Scientist: This site mixes aromatic rings with charged and polar side chains, mostly on loops. How does a binder cover the greasy parts without stranding the polar groups away from water? The target is an MmcQ/YjbR family DNA-binding protein from Lactobacillaceae, and the design is a helical minibinder of 92 residues.

Target sequence: MKIKDQVLEYIKTEYGEEITFPFKKFPEDGVFRHSDHGKWFALIMTISADKIGLDSNEKLDILDVKVDPEILGSLRKDEGFYPGYHMNKDYWITIVLDSTVSLDKITPLIDMSFELTK

Starting design: MNLFEQIWELREKLDDPAAYIAVAQLFGESNISKEEAKTLSEKDQISKVSIEIIEDAIVVLEGVAKKDPEQRPIVEELLKLLREVLEEKKKQ

Structure prediction before any mutation:
């Protein structure tokens, strides 16, 4: 099972939330939102690697989550983490879903995003 | 035309994904539909959005204005409208 699928299953199992695709112009860009009030807590997109500064046109799956701004600087130093793509980079981080970052490191950040957006 | 109706119309002209998503987040949190933007009062619509989401949209749009000269005129119009929404929200 690919890391992306494990993320989708984690969110469904832990929070009962399923991905939605609300963007008419970008129909493959997915959002997880709190079903009770509508705030977004995660985005999943497929992008060309050059969009996050890599020297490649390879397609990457990414996850955006909101995090405590006090840990953003340290997270950005780790392999597989980038400034929040398409989001406010003061609060959002991008994680590449290619197994560079383990699920065990991803899920606490999803939990943090869920708590920060409730 | 009220502020939110103007924001909806300008959103339709956006080709920059970050700008489009930022405005979509604003409407998604507020649950304001295109038809509601036409019919609800500005005061009611402003009450449905948080300062946090308005400020997030402004930060994203400011970044797009710096990077995308073709979309800059539309994005700058959106920034003016969002700053006006923010000012009105702070009065509430």

Colleague: Every structure and binding effect here is computed, and none is measured. The binder's helix 2 lies across target F23, F26, W40 and H86. The end of helix 1 and the following loop meet target K25, while helix 5 touches target M87 and N88.

Scientist: The first step is D56Q, in helix 5. What happens?

Colleague: Predicted affinity falls sharply. The aspartate rests against target N88 and hydrogen-bonds to it, whereas the glutamine variant has no reliable docking position. Glutamine can also form hydrogen bonds, so its extra length or missing charge may be the trouble.

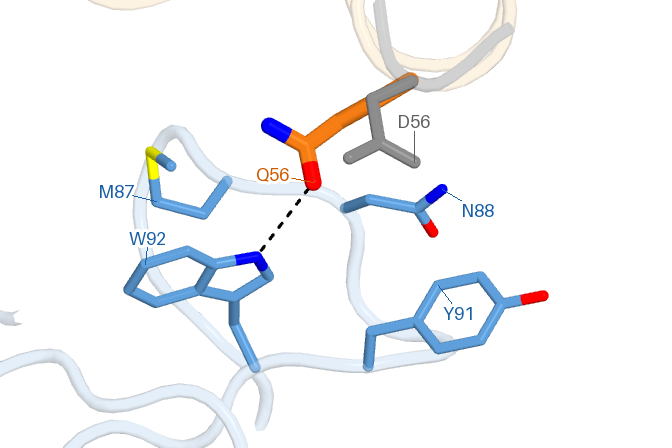
D56Q beside target M87, N88 and Y91, with the old side chain gray, the new one orange and target residues blue. The close-ups each come from a single predicted structure, whose polar contacts are dashed; the discussion ignores those that don't recur across predictions.

Scientist: What about P17R, in helix 2?

Colleague: Predicted affinity holds about level. Like proline, arginine touches target F26 and H86, and it adds a salt bridge to target D29. The cost of restraining a flexible side chain may offset that pairing. Proline stays.

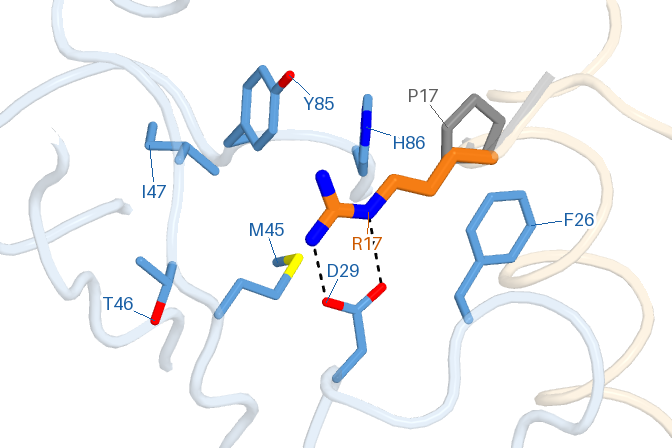
P17R with target F26, D29 and H86.

Scientist: And E29D, farther along that helix?

Colleague: There is little change in predicted affinity. Either acid lies against target K39, so a shorter side chain with the same charge seems tolerated. The starting sequence remains the best design so far.

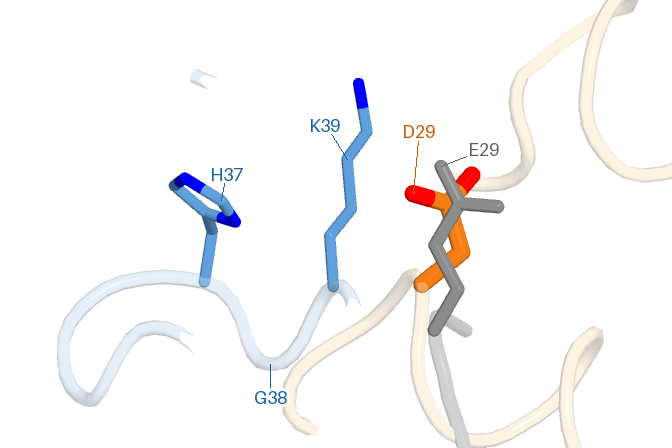
E29D near target H37, G38 and K39.

Scientist: How does A24Q, in the middle of helix 2, fare?

Colleague: Predicted affinity rises greatly. Alanine touches only target F23, while glutamine reaches W40 as well. Binder E29 also comes against W40, and binder N31 gains a hydrogen bond to the backbone of target H37, though binder D56 loses its packing with target N88. The longer side chain probably fills space beside the rings and helps seat the helix. A24Q is carried forward.

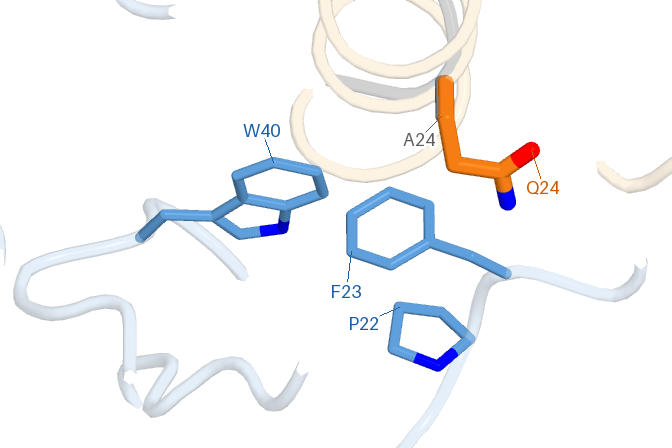
A24Q with target P22, F23 and W40.

Scientist: With that glutamine in place, what does P17R do?

Colleague: Now predicted affinity falls steeply. Arginine again pairs with target D29, and it touches target F23 and M45 besides F26 and H86. Elsewhere, the backbone hydrogen bond between binder G28 and target R33 disappears, as does the contact of binder V60 with target N88. Accommodating arginine may disturb the wider fit, so a mutation tolerated in one background can be costly in another.

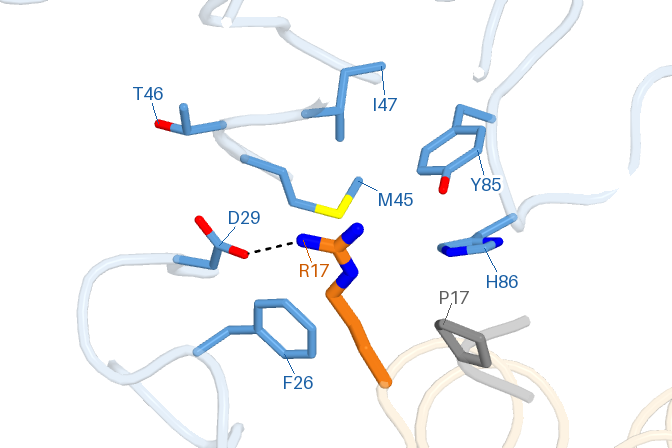
P17R among target F26, D29, M45 and H86.

Scientist: What follows from L14Q, in the loop before helix 2?

Colleague: A large fall in predicted affinity. Leucine's position makes a backbone hydrogen bond with target K25, and the variant cannot be placed with confidence. Glutamine has the same backbone, so that bond alone doesn't explain it. Perhaps the leucine side chain holds the loop in shape.

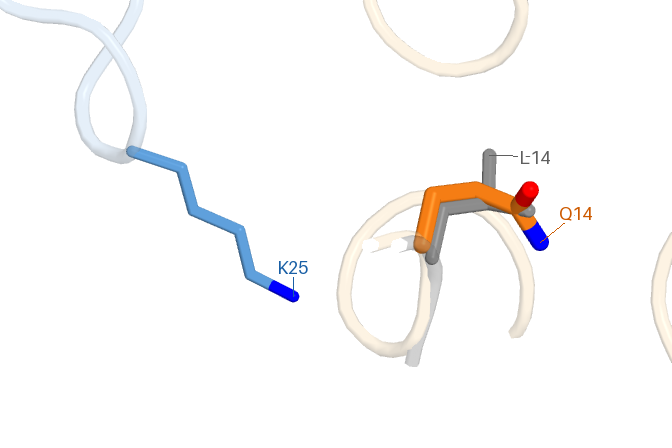
L14Q near target K25, with the variant laid onto the earlier design's pose.

Scientist: Back in helix 2, how about Y20W?

Colleague: Predicted affinity falls a long way. Tryptophan touches target F23, K25 and F26 just as tyrosine does, but binder N31 loses its hydrogen bond to the backbone of target H37. The larger ring system may nudge the helix enough to matter at its far end.

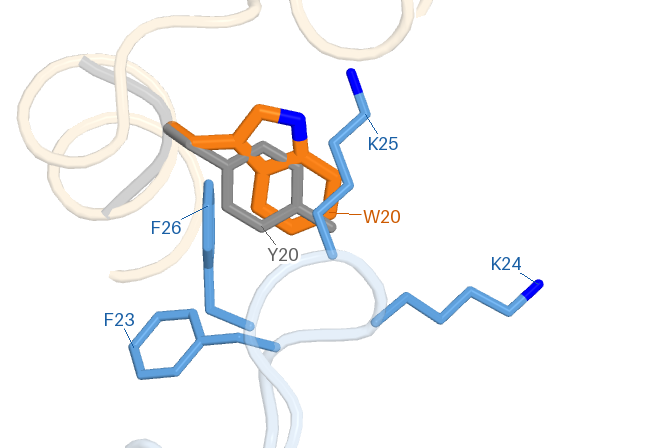
Y20W beside target F23, K25 and F26.

Scientist: What is the effect of V60S, in helix 5?

Colleague: It makes predicted affinity fall heavily. Valine nestles against target M87 and N88, and with serine no dependable binding arrangement emerges. A small hydroxyl side chain is probably a poor substitute for hydrocarbon beside methionine.

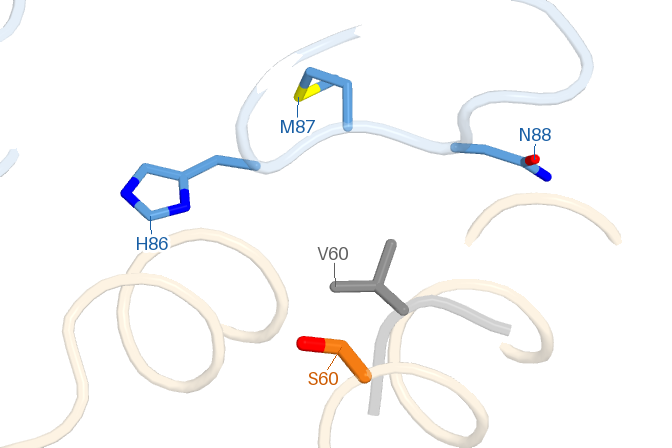
V60S with target H86, M87 and N88.

Scientist: And N31F, in the loop after helix 2?

Colleague: Predicted affinity falls sharply here too. Asparagine hydrogen-bonds to target R33 and the backbone of H37, while phenylalanine finds no lasting contact. Binder E29 also loses its packing and hydrogen bond with target W40, although binder D56 settles back against target N88. This edge seems to need polar partners, which a phenyl ring cannot supply.

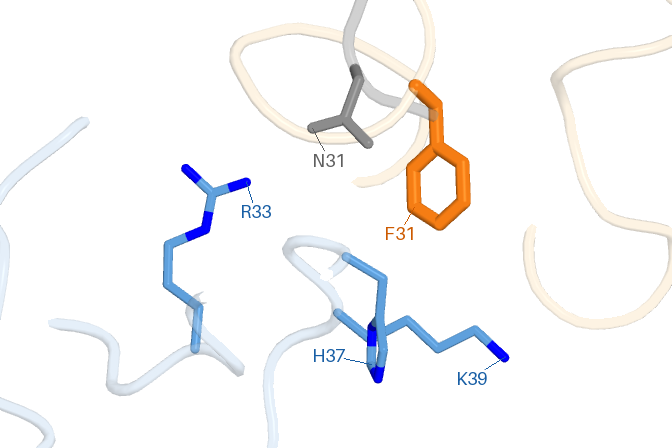
N31F near target R33, H37 and K39.

Scientist: The next step is I21L, in helix 2. How does it turn out?

Colleague: The fall in predicted affinity is large. Isoleucine sits among target F23, W40 and H86, but the leucine variant's placement is uncertain. The side chains are isomers, which points to shape as the likely cause. The best design so far still carries only A24Q.

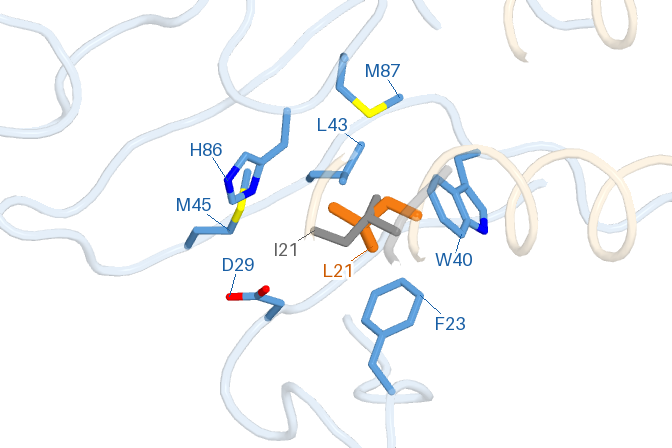
I21L among target F23, W40 and H86.

Scientist: What does G28D do, near the end of that helix?

Colleague: Predicted affinity rises. Glycine offers just a backbone hydrogen bond with target R33. Aspartate keeps it, forms a salt bridge with that arginine, hydrogen-bonds to target W40 and lies against both. Binder E29 gives up its packing with W40, but a short acid appears well matched to the neighbouring positive charge and hydrogen-bond donor. A24Q/G28D becomes the best design so far.

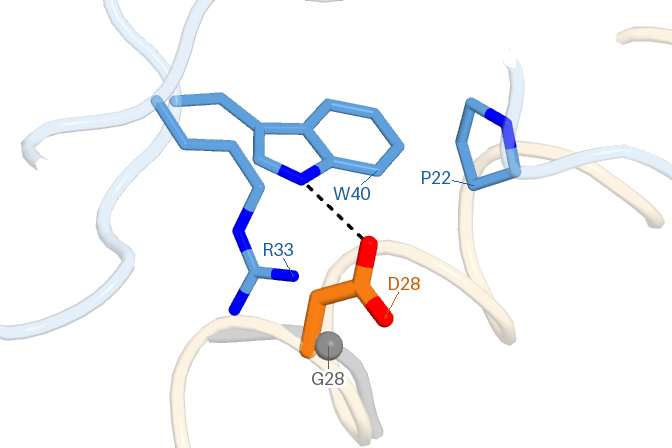
G28D with target P22, R33 and W40.

Scientist: How does I21L behave in this background?

Colleague: Once more, predicted affinity falls steeply. Leucine keeps the contact with target F23 but loses W40 and H86. Isoleucine branches closer to the backbone, which plausibly lets it fit between those rings. That reading suits both backgrounds.

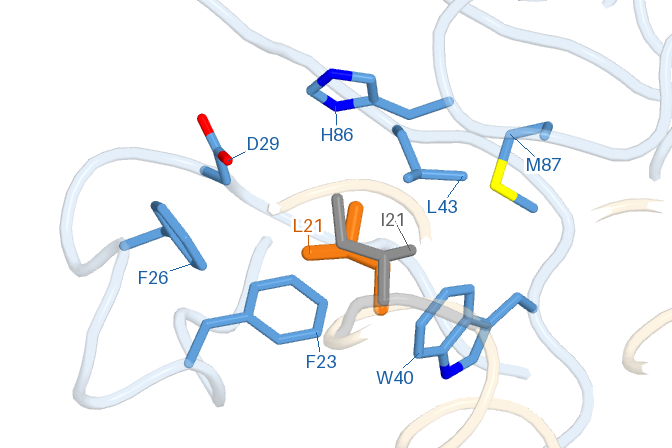
I21L beside target F23, W40 and H86.

Scientist: One turn along the helix, what about Q24L?

Colleague: Predicted affinity falls. Both side chains touch target P22 and F23, but leucine misses W40. Binder D28 also loses its packing with target R33, while binder E29 regains its own with W40. Since alanine misses that tryptophan too, glutamine's reach may count for more here than hydrophobicity.

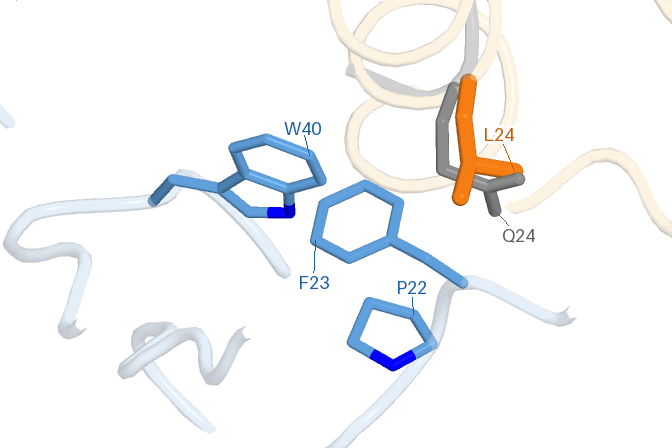
Q24L with target P22, F23 and W40.

Scientist: And E29R, at the end of helix 2?

Colleague: That brings a steep fall in predicted affinity. Glutamate lies against target K39 and hydrogen-bonds to the backbone of W40. Arginine retains the K39 contact, loses the bond and puts positive charge near target K66. Binder N31 also lets go of target H37. A like-charge approach between binder K34 and target K24 disappears, evidently without compensating. With aspartate tolerated earlier, an acid seems to suit this lysine-rich patch.

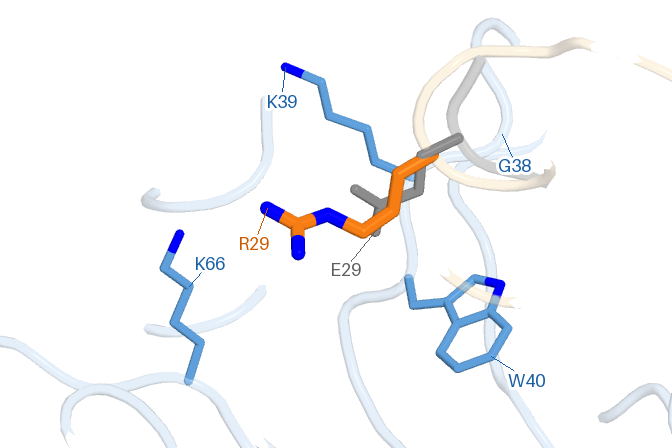
E29R near target K39, W40 and K66.

Scientist: What happens with K13Q, in helix 1?

Colleague: Predicted affinity is essentially unchanged. Either residue only grazes target K25, so this side chain probably contributes little. Binder K34 again moves clear of target K24 with no evident benefit, and the mutation is not kept.

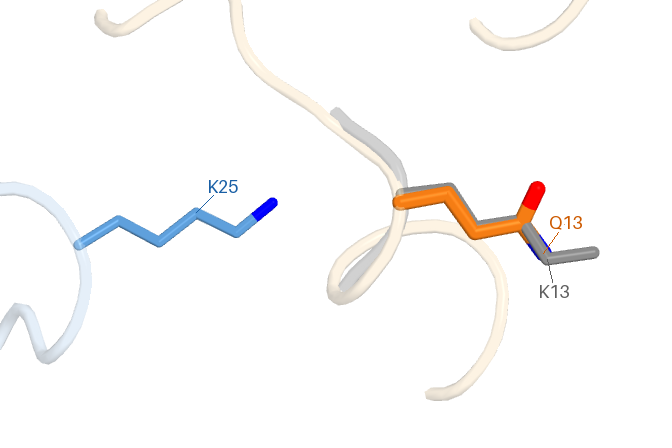
K13Q near target K25.

Scientist: How about D28L, in helix 2?

Colleague: Predicted affinity falls by a wide margin. Leucine touches target P22, R33 and W40 and preserves the backbone hydrogen bond, but the salt bridge to R33 and the hydrogen bond to W40 are gone. Binder Q24 loses target W40, and binder N31 loses target H37. Together with the glycine comparison, this suggests that aspartate's polar chemistry matters beyond simply filling space.

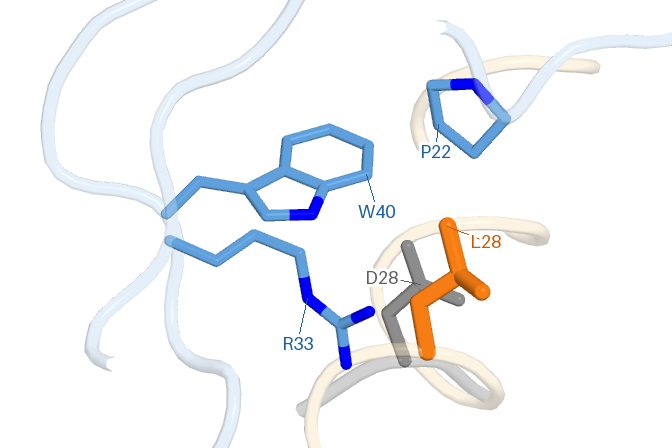
D28L with target P22, R33 and W40.

Scientist: In helix 5, what comes of D56H?

Colleague: A fall in predicted affinity. The hydrogen bond to target N88 goes, histidine finds no stable partner, and the binder shifts. Binder E12 and L14 lose their backbone bonds with target K25, while binder D15 comes against it. Binder P17 trades target H86 for F23, and binder Y20 reaches target P22. As with glutamine, the result suggests that the short acid helps position the whole binder.

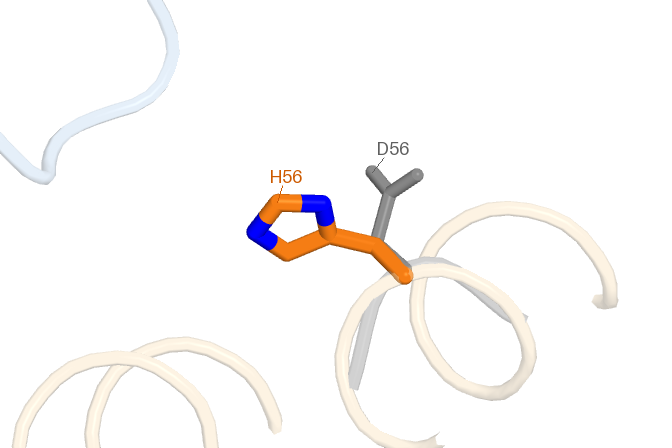
D56H with the old binder laid onto the new pose and no target residue close enough to be drawn.

Scientist: And Y20I, in helix 2?

Colleague: Predicted affinity stays about where it is. Isoleucine still meets target F23 and F26, but lacks tyrosine's packing with target K25 and its hydrogen bond to that residue's backbone. Binder E12 loses its backbone bond to K25 too. Given the tryptophan result, covering the phenylalanines without excess bulk may be what counts. Tyrosine stays.

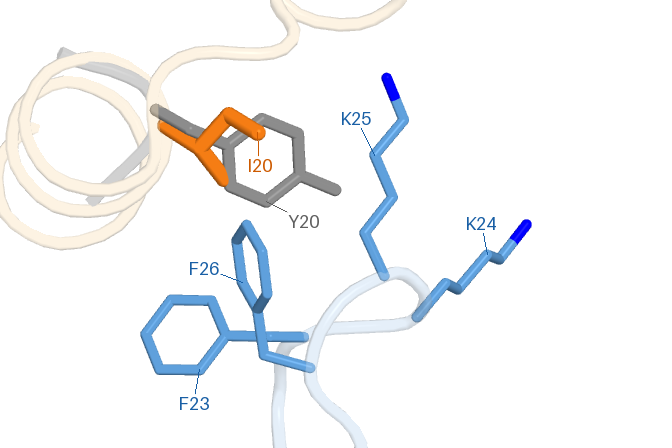
Y20I beside target F23, K25 and F26.

Scientist: Which design comes out best overall?

Colleague: A24Q/G28D, with predicted affinity far above the start and a confidently modelled interface.

Final design: MNLFEQIWELREKLDDPAAYIAVQQLFDESNISKEEAKTLSEKDQISKVSIEIIEDAIVVLEGVAKKDPEQRPIVEELLKLLREVLEEKKKQ

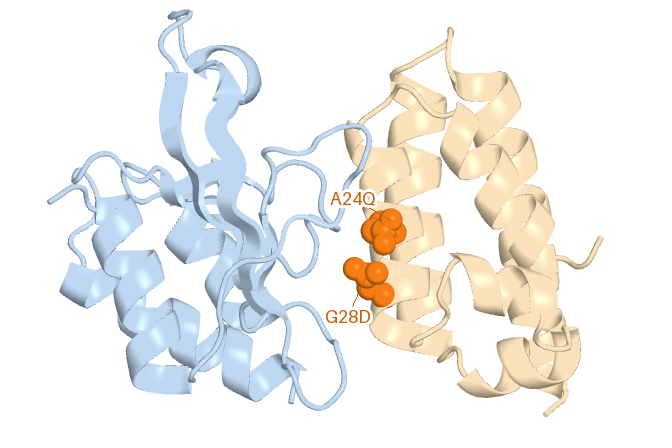
The whole final complex, with the target pale blue, the binder pale orange and the side chains from A24Q/G28D as orange spheres.

Scientist: So what does this target want from a binder?

Colleague: The predictions favor a helix fitted closely to the aromatic patch, with isoleucine at binder position 21 among target F23, W40 and H86, and glutamine at 24 reaching W40. Binder position 20 can cover target F23 and F26 with tyrosine or isoleucine. Around that core, they favor aspartate at binder 28 for target R33 and W40, an acid at 29 beside target K39, and asparagine at 31 for the backbone of target H37. On helix 5, they favor aspartate at 56 and nonpolar valine at 60 next to target N88, and in the loop by target K25, leucine at 14.

They argue against altered branching at binder 21, tryptophan at 20, arginine at 29 and, once glutamine occupies 24, arginine at 17. They also disfavor hydrophobic replacements at 24, 28 and 31. Even beside aromatic rings, this site is predicted to prefer a polar side chain that reaches its partner.